Reshaping a minibinder against a Puniceicoccales cupin domain

The target was a cupin domain-containing protein from Puniceicoccales, and the binder a helical miniprotein of 63 residues. Every structure and outcome described here was computed, so statements about binding are predictions with no affinity measurements behind them.

Target sequence: MDAPSLIHLLKLESLPDEGGFFRRVHTHPQTVPGTDRPLSTCIYYLVTGDGFSAMHRVDAEETFHFHAGDPVEMLQLHPTGLGEKIRLGSDPTAGELPFAAVTAGTWQGCRLAPGGSAGYALFTTTVSPGFVWKGFELGSRAVLASEWPEWTEDITALTRH

Starting binder: QAFFARLSDADRAEFLRRAAHYRETRGQNPADKDFFRRLMRRYGMRKSELRELYREGMRLLAQ

A model of the two together, with the target as the first chain:
């Protein structure tokens, strides 16, 4: 199984700005009271070796569930000024976690960890309340590095400009 | 560290518990981050000041 086969089989499309490949596969049928925003949305999300998920934030919580492929290094930069790096994957003996939560307003980006053989990582991600583009913001390298200076190298690797 | 001295005894004790748990869980428990945000609002802390407080907490926990 390789990235082109998964893109075809799961009918994934390129995700503009952030990067990677995705398809929305579930929208909760109920909405947040007083709005037209779904209670949750879920996508398939694929990261490939020739790209990355650029640093971005959303106004809702996103949970990542690892399914297959190479491990991923995720950077999270928190509104408190703290940050963490999390390795997502299938092998807890190698320090890989199958799940990560990204709290609302947290900047997050990820890429394949080096040394893997699959050339992709497949996730499902859920956003609660459901994803809306109005709540999405792509990260600026200069702004993020100034606010989280100890993470500058990782930020540079996970930003386009 | 100026903010560490300004915390109430209760907030300081809770901060140390939350900081230890934050490190242990790699920030994956939202309750720790929610506490840090509430602490920042209560005491008027900026990000740089919370980072300094966290580093102080980690030094104390290593003793």
């Amino acid at each position: 199984m390789d990235a082109p086969s998964l893109i075809h089989l799961l009918k994934l499309e390129s995700l503009p700005d952030e990067g990677g490949f995705f398809r929305r596969v579930h929208t909760h049928p109920q909405t947040v009271p007083g709005t037209d925003r779904p209670l949750s949305t879920c996508i398939y999300y694929l990261v490939t070796g020739d790209g990355f998920s650029a640093m971005h934030r959303v106004d809702a919580e996103e949970t990542f569930h690892f399914h297959a492929g190479d491990p991923v290094e995720m950077l999270q930069l928190h509104p408190t000024g703290l940050g963490e790096k999390i390795r997502l994957g299938s092998d807890p003996t190698a320090g890989e976690l199958p799940f990560a939560a990204v709290t609302a307003g947290t900047w997050q980006g990820c890429r394949l960890a080096p040394g893997g053989s699959a050339g992709y990582a497949l996730f499902t991600t859920t956003v609660s309340p459901g994803f809306v583009w109005k709540g999405f913001e792509l990260g600026s390298r200069a702004v993020l590095a100034s606010e989280w200076p100890e993470w500058t190298e990782d930020i540079t690797a996970l930003t386009r400009h | 560290q100026a903010f560490f001295a300004r915390l109430s005894d209760a907030d300081r004790a809770e901060f140390l518990r939350r900081a230890a748990h934050y490190r242990e869980t790699r920030g994956q428990n939202p309750a720790d981050k929610d506490f840090f945000r509430r602490l920042m609002r209560r005491y008027g802390m900026r990000k740089s000041e919370l980072r300094e407080l966290y580093r102080e907490g980690m030094r104390l926990l290593a003793q």

The site centered on the target's stretch from His78 to Ile86, where two strands are joined by a loop at Pro79 and Thr80. Ala100, Ala101 and Thr103 lay on one flank, and Glu147, Trp148 and Glu150 on the other. All three binder helices and a connecting loop reached this surface. Each variant was built on the incumbent, the best design so far, and compared with it.

The first variant put leucine in place of Arg37, which lay in the binder's second helix against the target's Pro79 and Thr80. The calculation favored it, and it became the incumbent. Leucine kept the same partners. A proline ring and a threonine methyl offer nothing to balance a positive charge, so a compact nonpolar side chain probably suited them better.

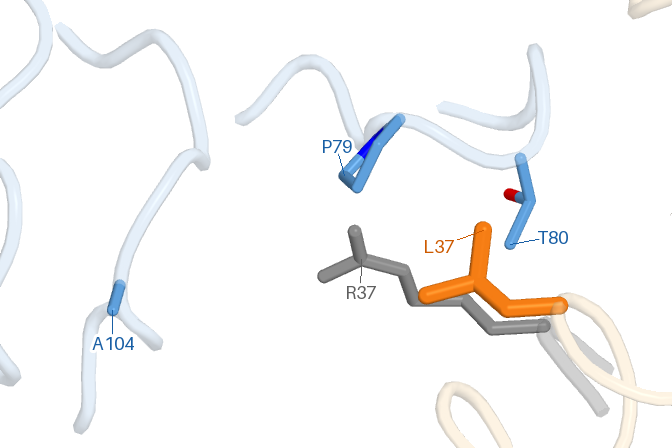
Leucine in place of Arg37 near Pro79, Thr80 and Ala104, with the old side chain in gray, the new one in orange and target residues in blue. Each close-up shows one of several predicted models, with close polar atoms joined by dashes; the description keeps to bonds found in a majority of the models.

Next came isoleucine in place of Leu37, together with tyrosine in place of Leu50, a third-helix residue resting on the target's Thr80 and Leu82. This pair came out far behind in the prediction. Tyrosine kept both partners, but isoleucine reached only Pro79, and the binder's Phe36 lost touch with Leu82. Either the shifted branch point or the bulky ring may have disturbed the fit around the target loop.

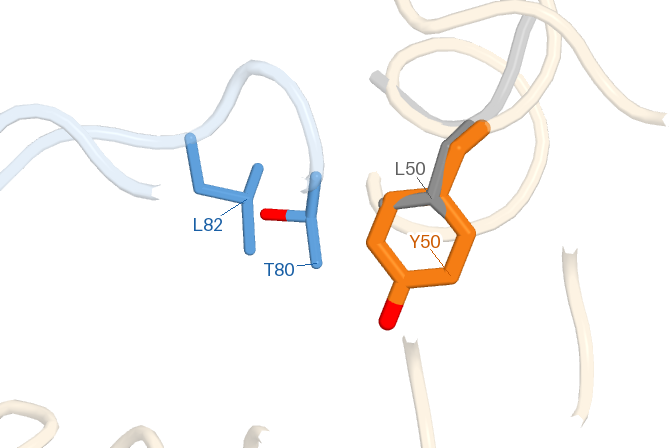
Tyrosine in place of Leu50, beside the target's Thr80 and Leu82.

Another variant had serine in place of Tyr22 and isoleucine in place of Phe36. In the first helix, Tyr22 had hydrogen-bonded to the target's His78 and lain across His78, Leu82 and Glu84, while Phe36, in the second, covered Thr80 and Leu82. The combination was predicted to be severely damaging, and the binder could not be placed reliably. Removing both rings probably left too little cover over Leu82, though their separate contributions are unknown.

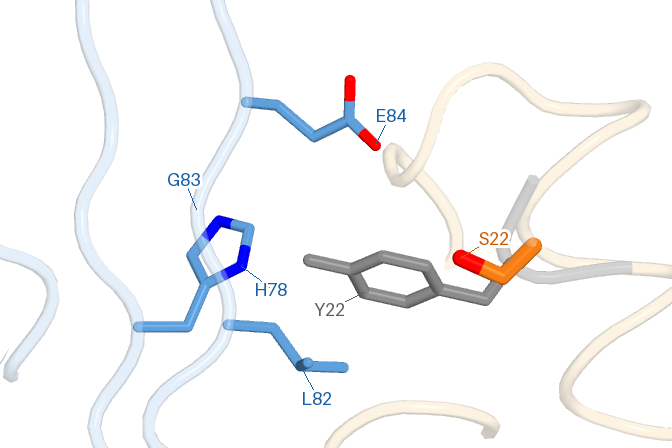
Serine in place of Tyr22, overlaid on the incumbent's pose, with the target's His78, Leu82, Gly83 and Glu84.

Alanine in place of Arg26 was then combined with phenylalanine in place of Arg51. From the binder's loop, Arg26 had formed a salt bridge with the target's Glu84 and a hydrogen bond to the Lys85 backbone. Arg51, in the third helix, had leaned on Gly81 and bonded to the backbones of Gly81 and Glu147. The calculation strongly disfavored this variant and gave no dependable binding geometry. Neither new side chain can make those bonds, and a rigid ring may also have been hard to accommodate beside Gly81.

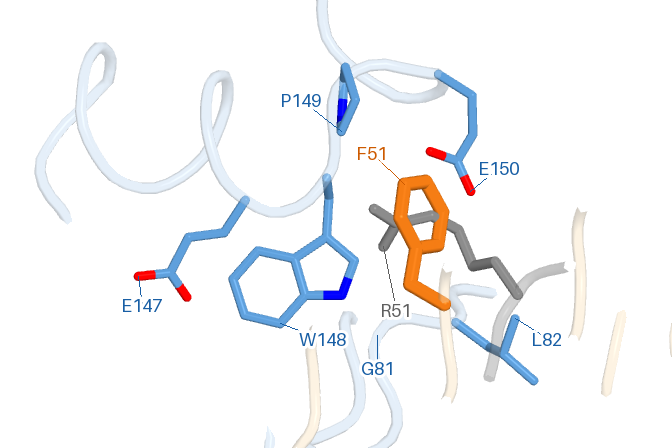
Phenylalanine in place of Arg51, near the target's Gly81, Leu82, Glu147 and Glu150.

The following variant put phenylalanine in place of Leu37, the neighbor of the target's Pro79 and Thr80, and glutamate in place of Arg51, with its backbone bonds to Gly81 and Glu147. These edits were expected to hurt badly, and the binder's position again became uncertain. Glutamate would bring negative charge toward the target's Glu147 and Glu150, while phenylalanine might crowd the loop. Either could account for the result.

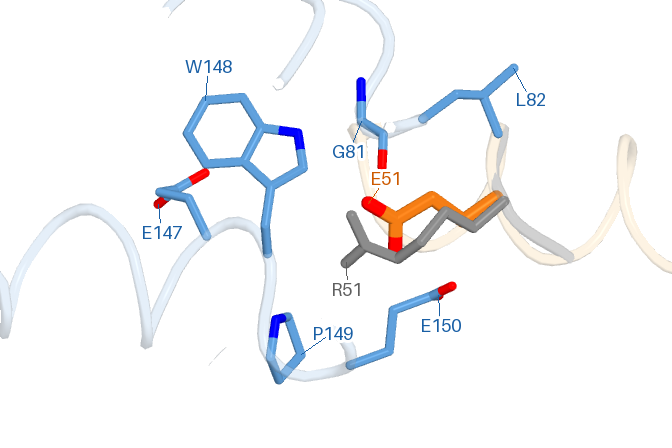
Glutamate in place of Arg51, overlaid on the incumbent's pose, with the target's Gly81, Glu147 and Glu150.

Asparagine in place of Gln28 came with threonine in place of Lys47. The loop residue Gln28 had hydrogen-bonded to the backbone of the target's Ala101. Lys47, in the third helix, had run along Pro79, Thr80, Gly81 and Trp148 and paired its charge with Glu147. The prediction put this variant well behind. Asparagine preserved the Ala101 bond, whereas threonine traded the salt bridge for a hydrogen bond and fell short of Pro79 and Trp148. The binder's Arg26 also let go of Lys85, and Leu37 of Pro79. Losing lysine's reach and charge seems the likelier cause, although that edit was not tested alone.

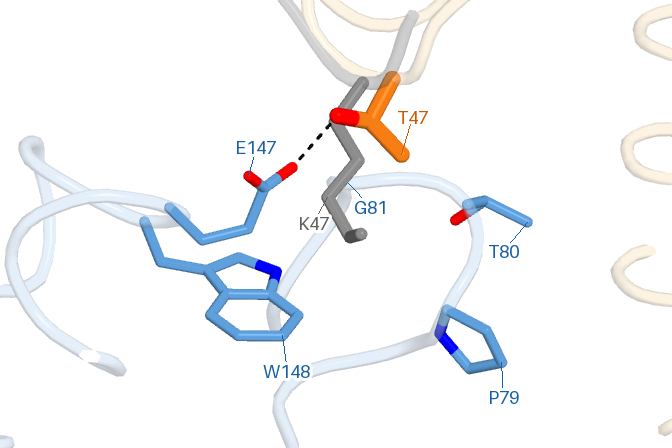
Threonine in place of Lys47, among the target's Pro79, Thr80, Gly81, Glu147 and Trp148.

Glutamate in place of Arg26 was tried on its own, reversing the charge of the residue that held the target's Glu84 and Lys85 backbone. It was predicted to be tolerated, and the incumbent stayed. Glutamate only grazed Glu84 and Leu97, while the binder's Tyr22 gained a hydrogen bond to Glu84. The salt bridge apparently contributed little, or the new bond made up for it.

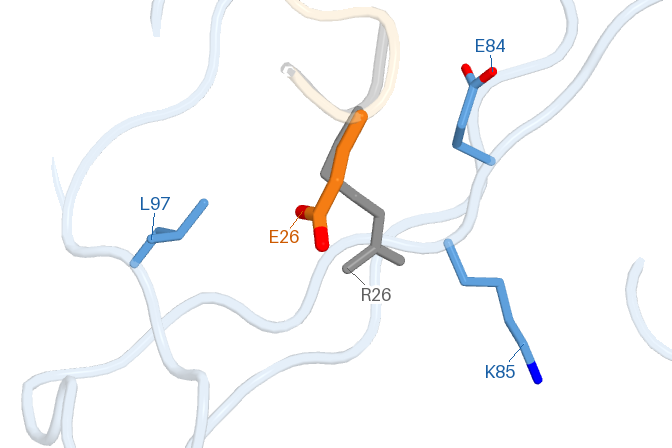
Glutamate in place of Arg26, near the target's Glu84, Lys85 and Leu97.

Phenylalanine in place of Gln28, the partner of the target's Ala101 backbone, was paired with lysine in place of Leu37, over Pro79 and Thr80. The calculation disfavored them by a wide margin, and no trustworthy complex emerged. Phenylalanine cannot supply glutamine's hydrogen bond, and lysine returned a charge to the position where replacing arginine had been expected to help. Both may have mattered.

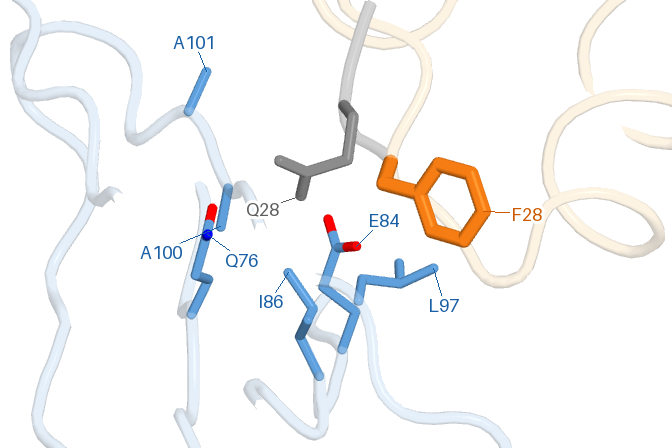
Phenylalanine in place of Gln28, with the target's Gln76, Ile86, Ala100 and Ala101.

Methionine in place of Arg26 offered an uncharged alternative to the links with the target's Glu84 and Lys85. It came out level in the prediction and was not carried forward. Methionine settled against Glu84, Ile86 and Leu97. Elsewhere the binder's Gln28 gained contact with Ala100, and Lys33 lost its hydrogen bond to Thr103. Nonpolar contact may have roughly repaid the lost polar bonds.

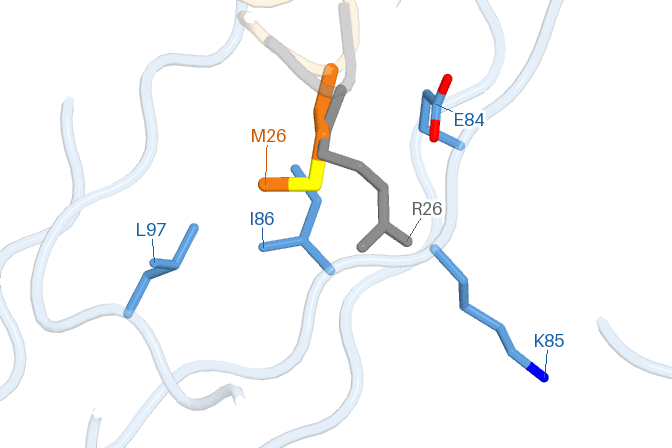
Methionine in place of Arg26, beside the target's Glu84, Ile86 and Leu97.

Asparagine in place of Arg26, again at the target's Glu84 and Lys85, was joined by isoleucine in place of Leu50, which sat on Thr80 and Leu82. This variant was disfavored by the calculation. Asparagine still touched Glu84 and bonded to the Lys85 backbone, isoleucine kept leucine's partners, and the binder's Tyr22 exchanged close contact with Glu84 for a hydrogen bond. The contacts do not readily explain the setback, though a beta-branched residue may have suited the helix less well.

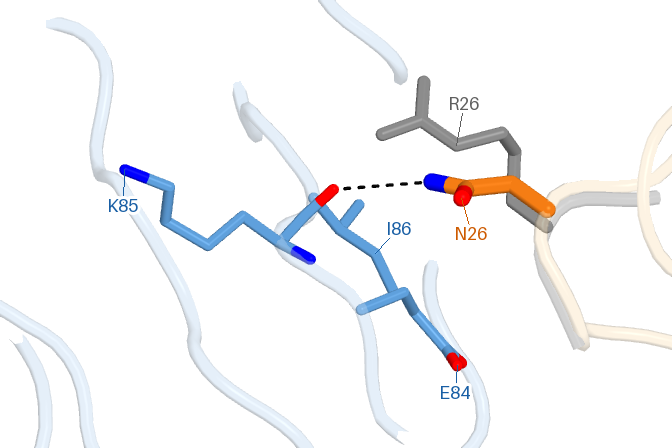
Asparagine in place of Arg26, near the target's Glu84, Lys85 and Ile86.

A further variant carried phenylalanine in place of Arg26 and glutamine in place of Arg55. These arginines had formed salt bridges with the target's Glu84 and, from the third helix, Glu150. The pair fell behind in the prediction. Phenylalanine lay against Ile86 and Leu97, while glutamine found no lasting partner. Since position 26 had done without its charge before, suspicion falls on the lost Glu150 bridge, but an awkward ring cannot be excluded.

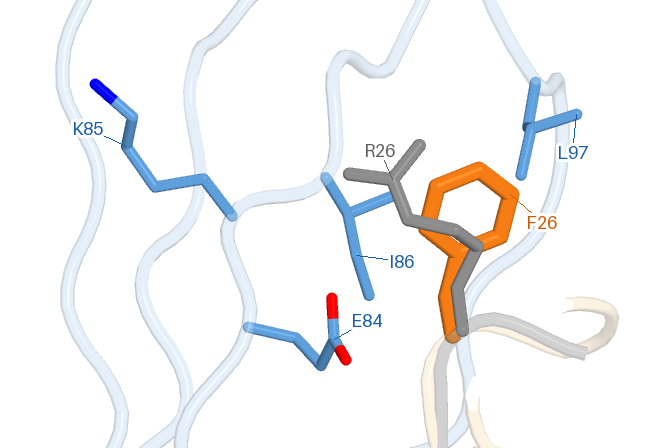
Phenylalanine in place of Arg26, with the target's Glu84, Ile86 and Leu97.

Lysine in place of Arg23, a first-helix residue with no persistent target contact, was combined with histidine in place of Leu50, against the target's Thr80 and Leu82. Together they were predicted to be advantageous, and both passed into the new incumbent. Lysine likewise stayed clear of the target. Histidine kept the Leu82 contact and hydrogen-bonded to the Thr80 backbone, which neither tyrosine nor isoleucine had done. That bond is a plausible source of the gain, although no variant separated the two edits.

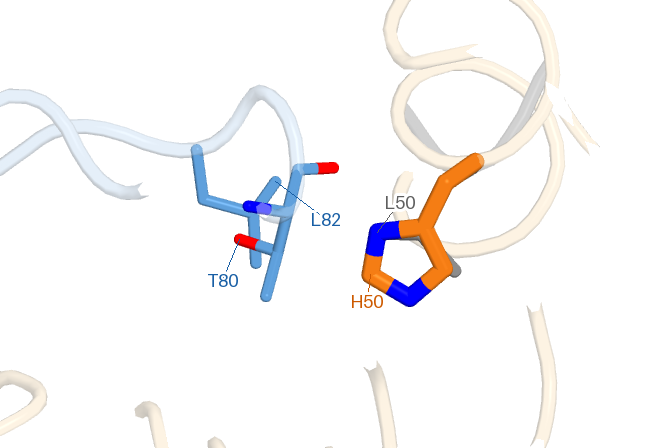
Histidine in place of Leu50, beside the target's Thr80 and Leu82.

Valine in place of Arg51 then probed the side chain bonded to the target's Gly81 and Glu147 backbones. The calculation had no real preference, so arginine stayed. Valine touched Gly81 and made neither bond, suggesting that the bonds were dispensable, at least in this incumbent. If position 51 contributed to the earlier losses, phenylalanine's bulk and glutamate's charge are better explanations than arginine's absence.

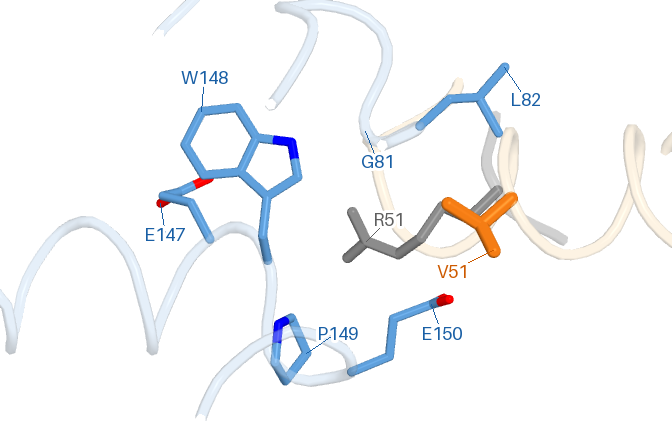
Valine in place of Arg51, near the target's Gly81, Leu82, Glu147 and Glu150.

Lysine in place of Arg26 shortened a side chain whose steady contact, in this incumbent, was the bond to the target's Lys85 backbone. The edit was expected neither to help nor to hurt, and was set aside. Lysine lost that bond and rested against Glu84, further evidence that this loop position was accommodating.

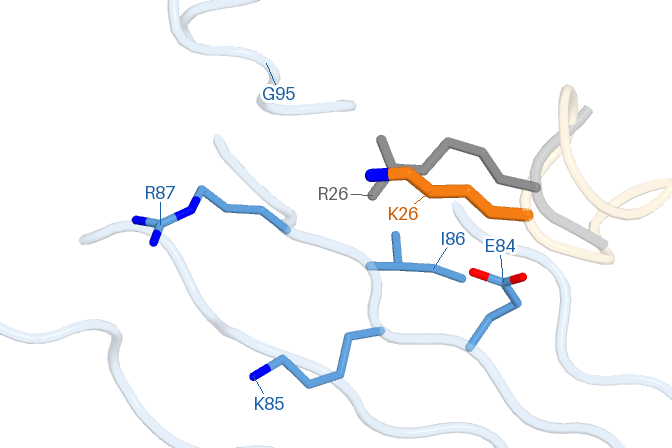
Lysine in place of Arg26, near the target's Glu84, Lys85 and Ile86.

Isoleucine in place of Lys33 altered a second-helix residue that touched the target's His78 and Thr103 and hydrogen-bonded to the latter. It came out far ahead in the prediction and became the incumbent. Isoleucine gave up the bond but kept both neighbors and added Pro79. A branched hydrocarbon probably filled the space between the two rings and the threonine more snugly, without the cost of partly burying a charge.

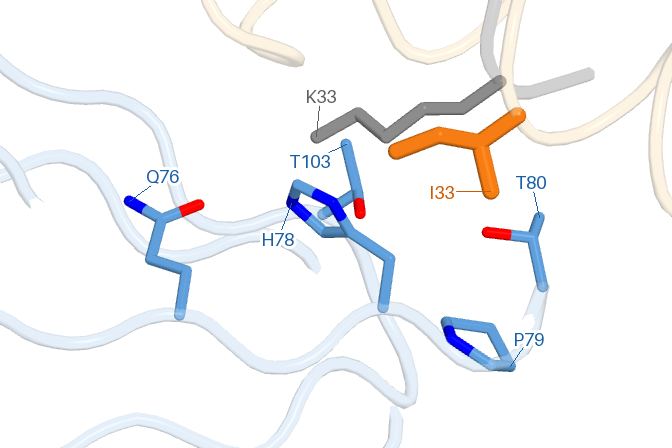
Isoleucine in place of Lys33, among the target's His78, Pro79 and Thr103.

Histidine in place of Arg18 changed a first-helix residue that had no sustained contact with the target. The prediction was essentially unmoved, and the edit was not kept. Histidine also remained away from the interface, which presumably explains the indifference.

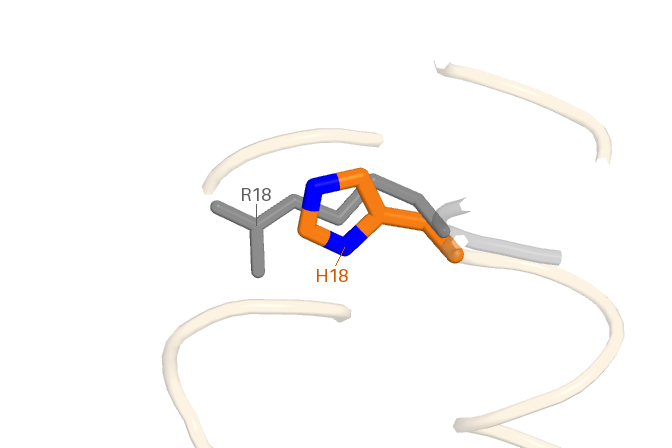
Histidine in place of Arg18, with no target residue close enough to be drawn.

The best design overall thus had lysine in place of Arg23, isoleucine in place of Lys33, leucine in place of Arg37 and histidine in place of Leu50. It was strongly favored over the start by the calculation, and its interface was modelled with confidence.

Final binder: QAFFARLSDADRAEFLRRAAHYKETRGQNPADIDFFLRLMRRYGMRKSEHRELYREGMRLLAQ

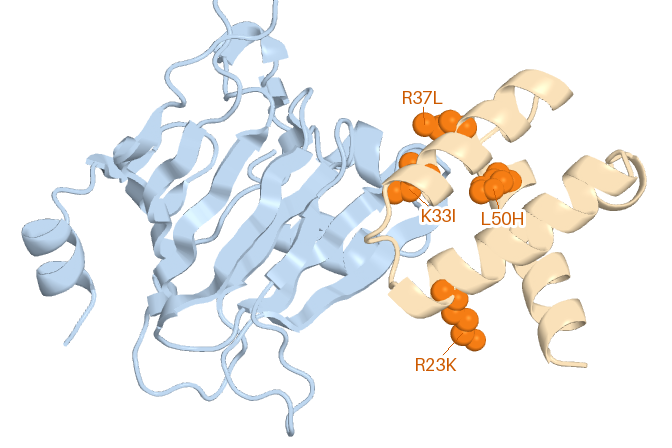
The final complex, with the target in pale blue, the binder in pale orange and side chains that differ from the start as orange spheres.

Above all, the predictions favor compact nonpolar side chains around the target's His78, Pro79 and Thr80. Isoleucine at binder position 33 and leucine at 37 each improved on a positively charged residue when tested alone. Phe36, Met40 and Tyr54 complete the cover over Thr80 and Leu82, though the last two were never varied. With less certainty, because the evidence came from paired edits, the predictions favor histidine at 50 to bond with the Thr80 backbone, aromatic rings at 22 and 36, a hydrogen-bonding amide at 28, and long positive side chains at 47 and 55 facing Glu147 and Glu150.

Position 26 accepted glutamate, methionine or lysine, 51 accepted valine, and 18 accepted histidine, all with little predicted change. The calculations argue for avoiding positive charge against the Pro79 loop and, more tentatively, isoleucine or phenylalanine at 37, tyrosine or isoleucine at 50, a short side chain at 47, and an aromatic or acidic one at 51.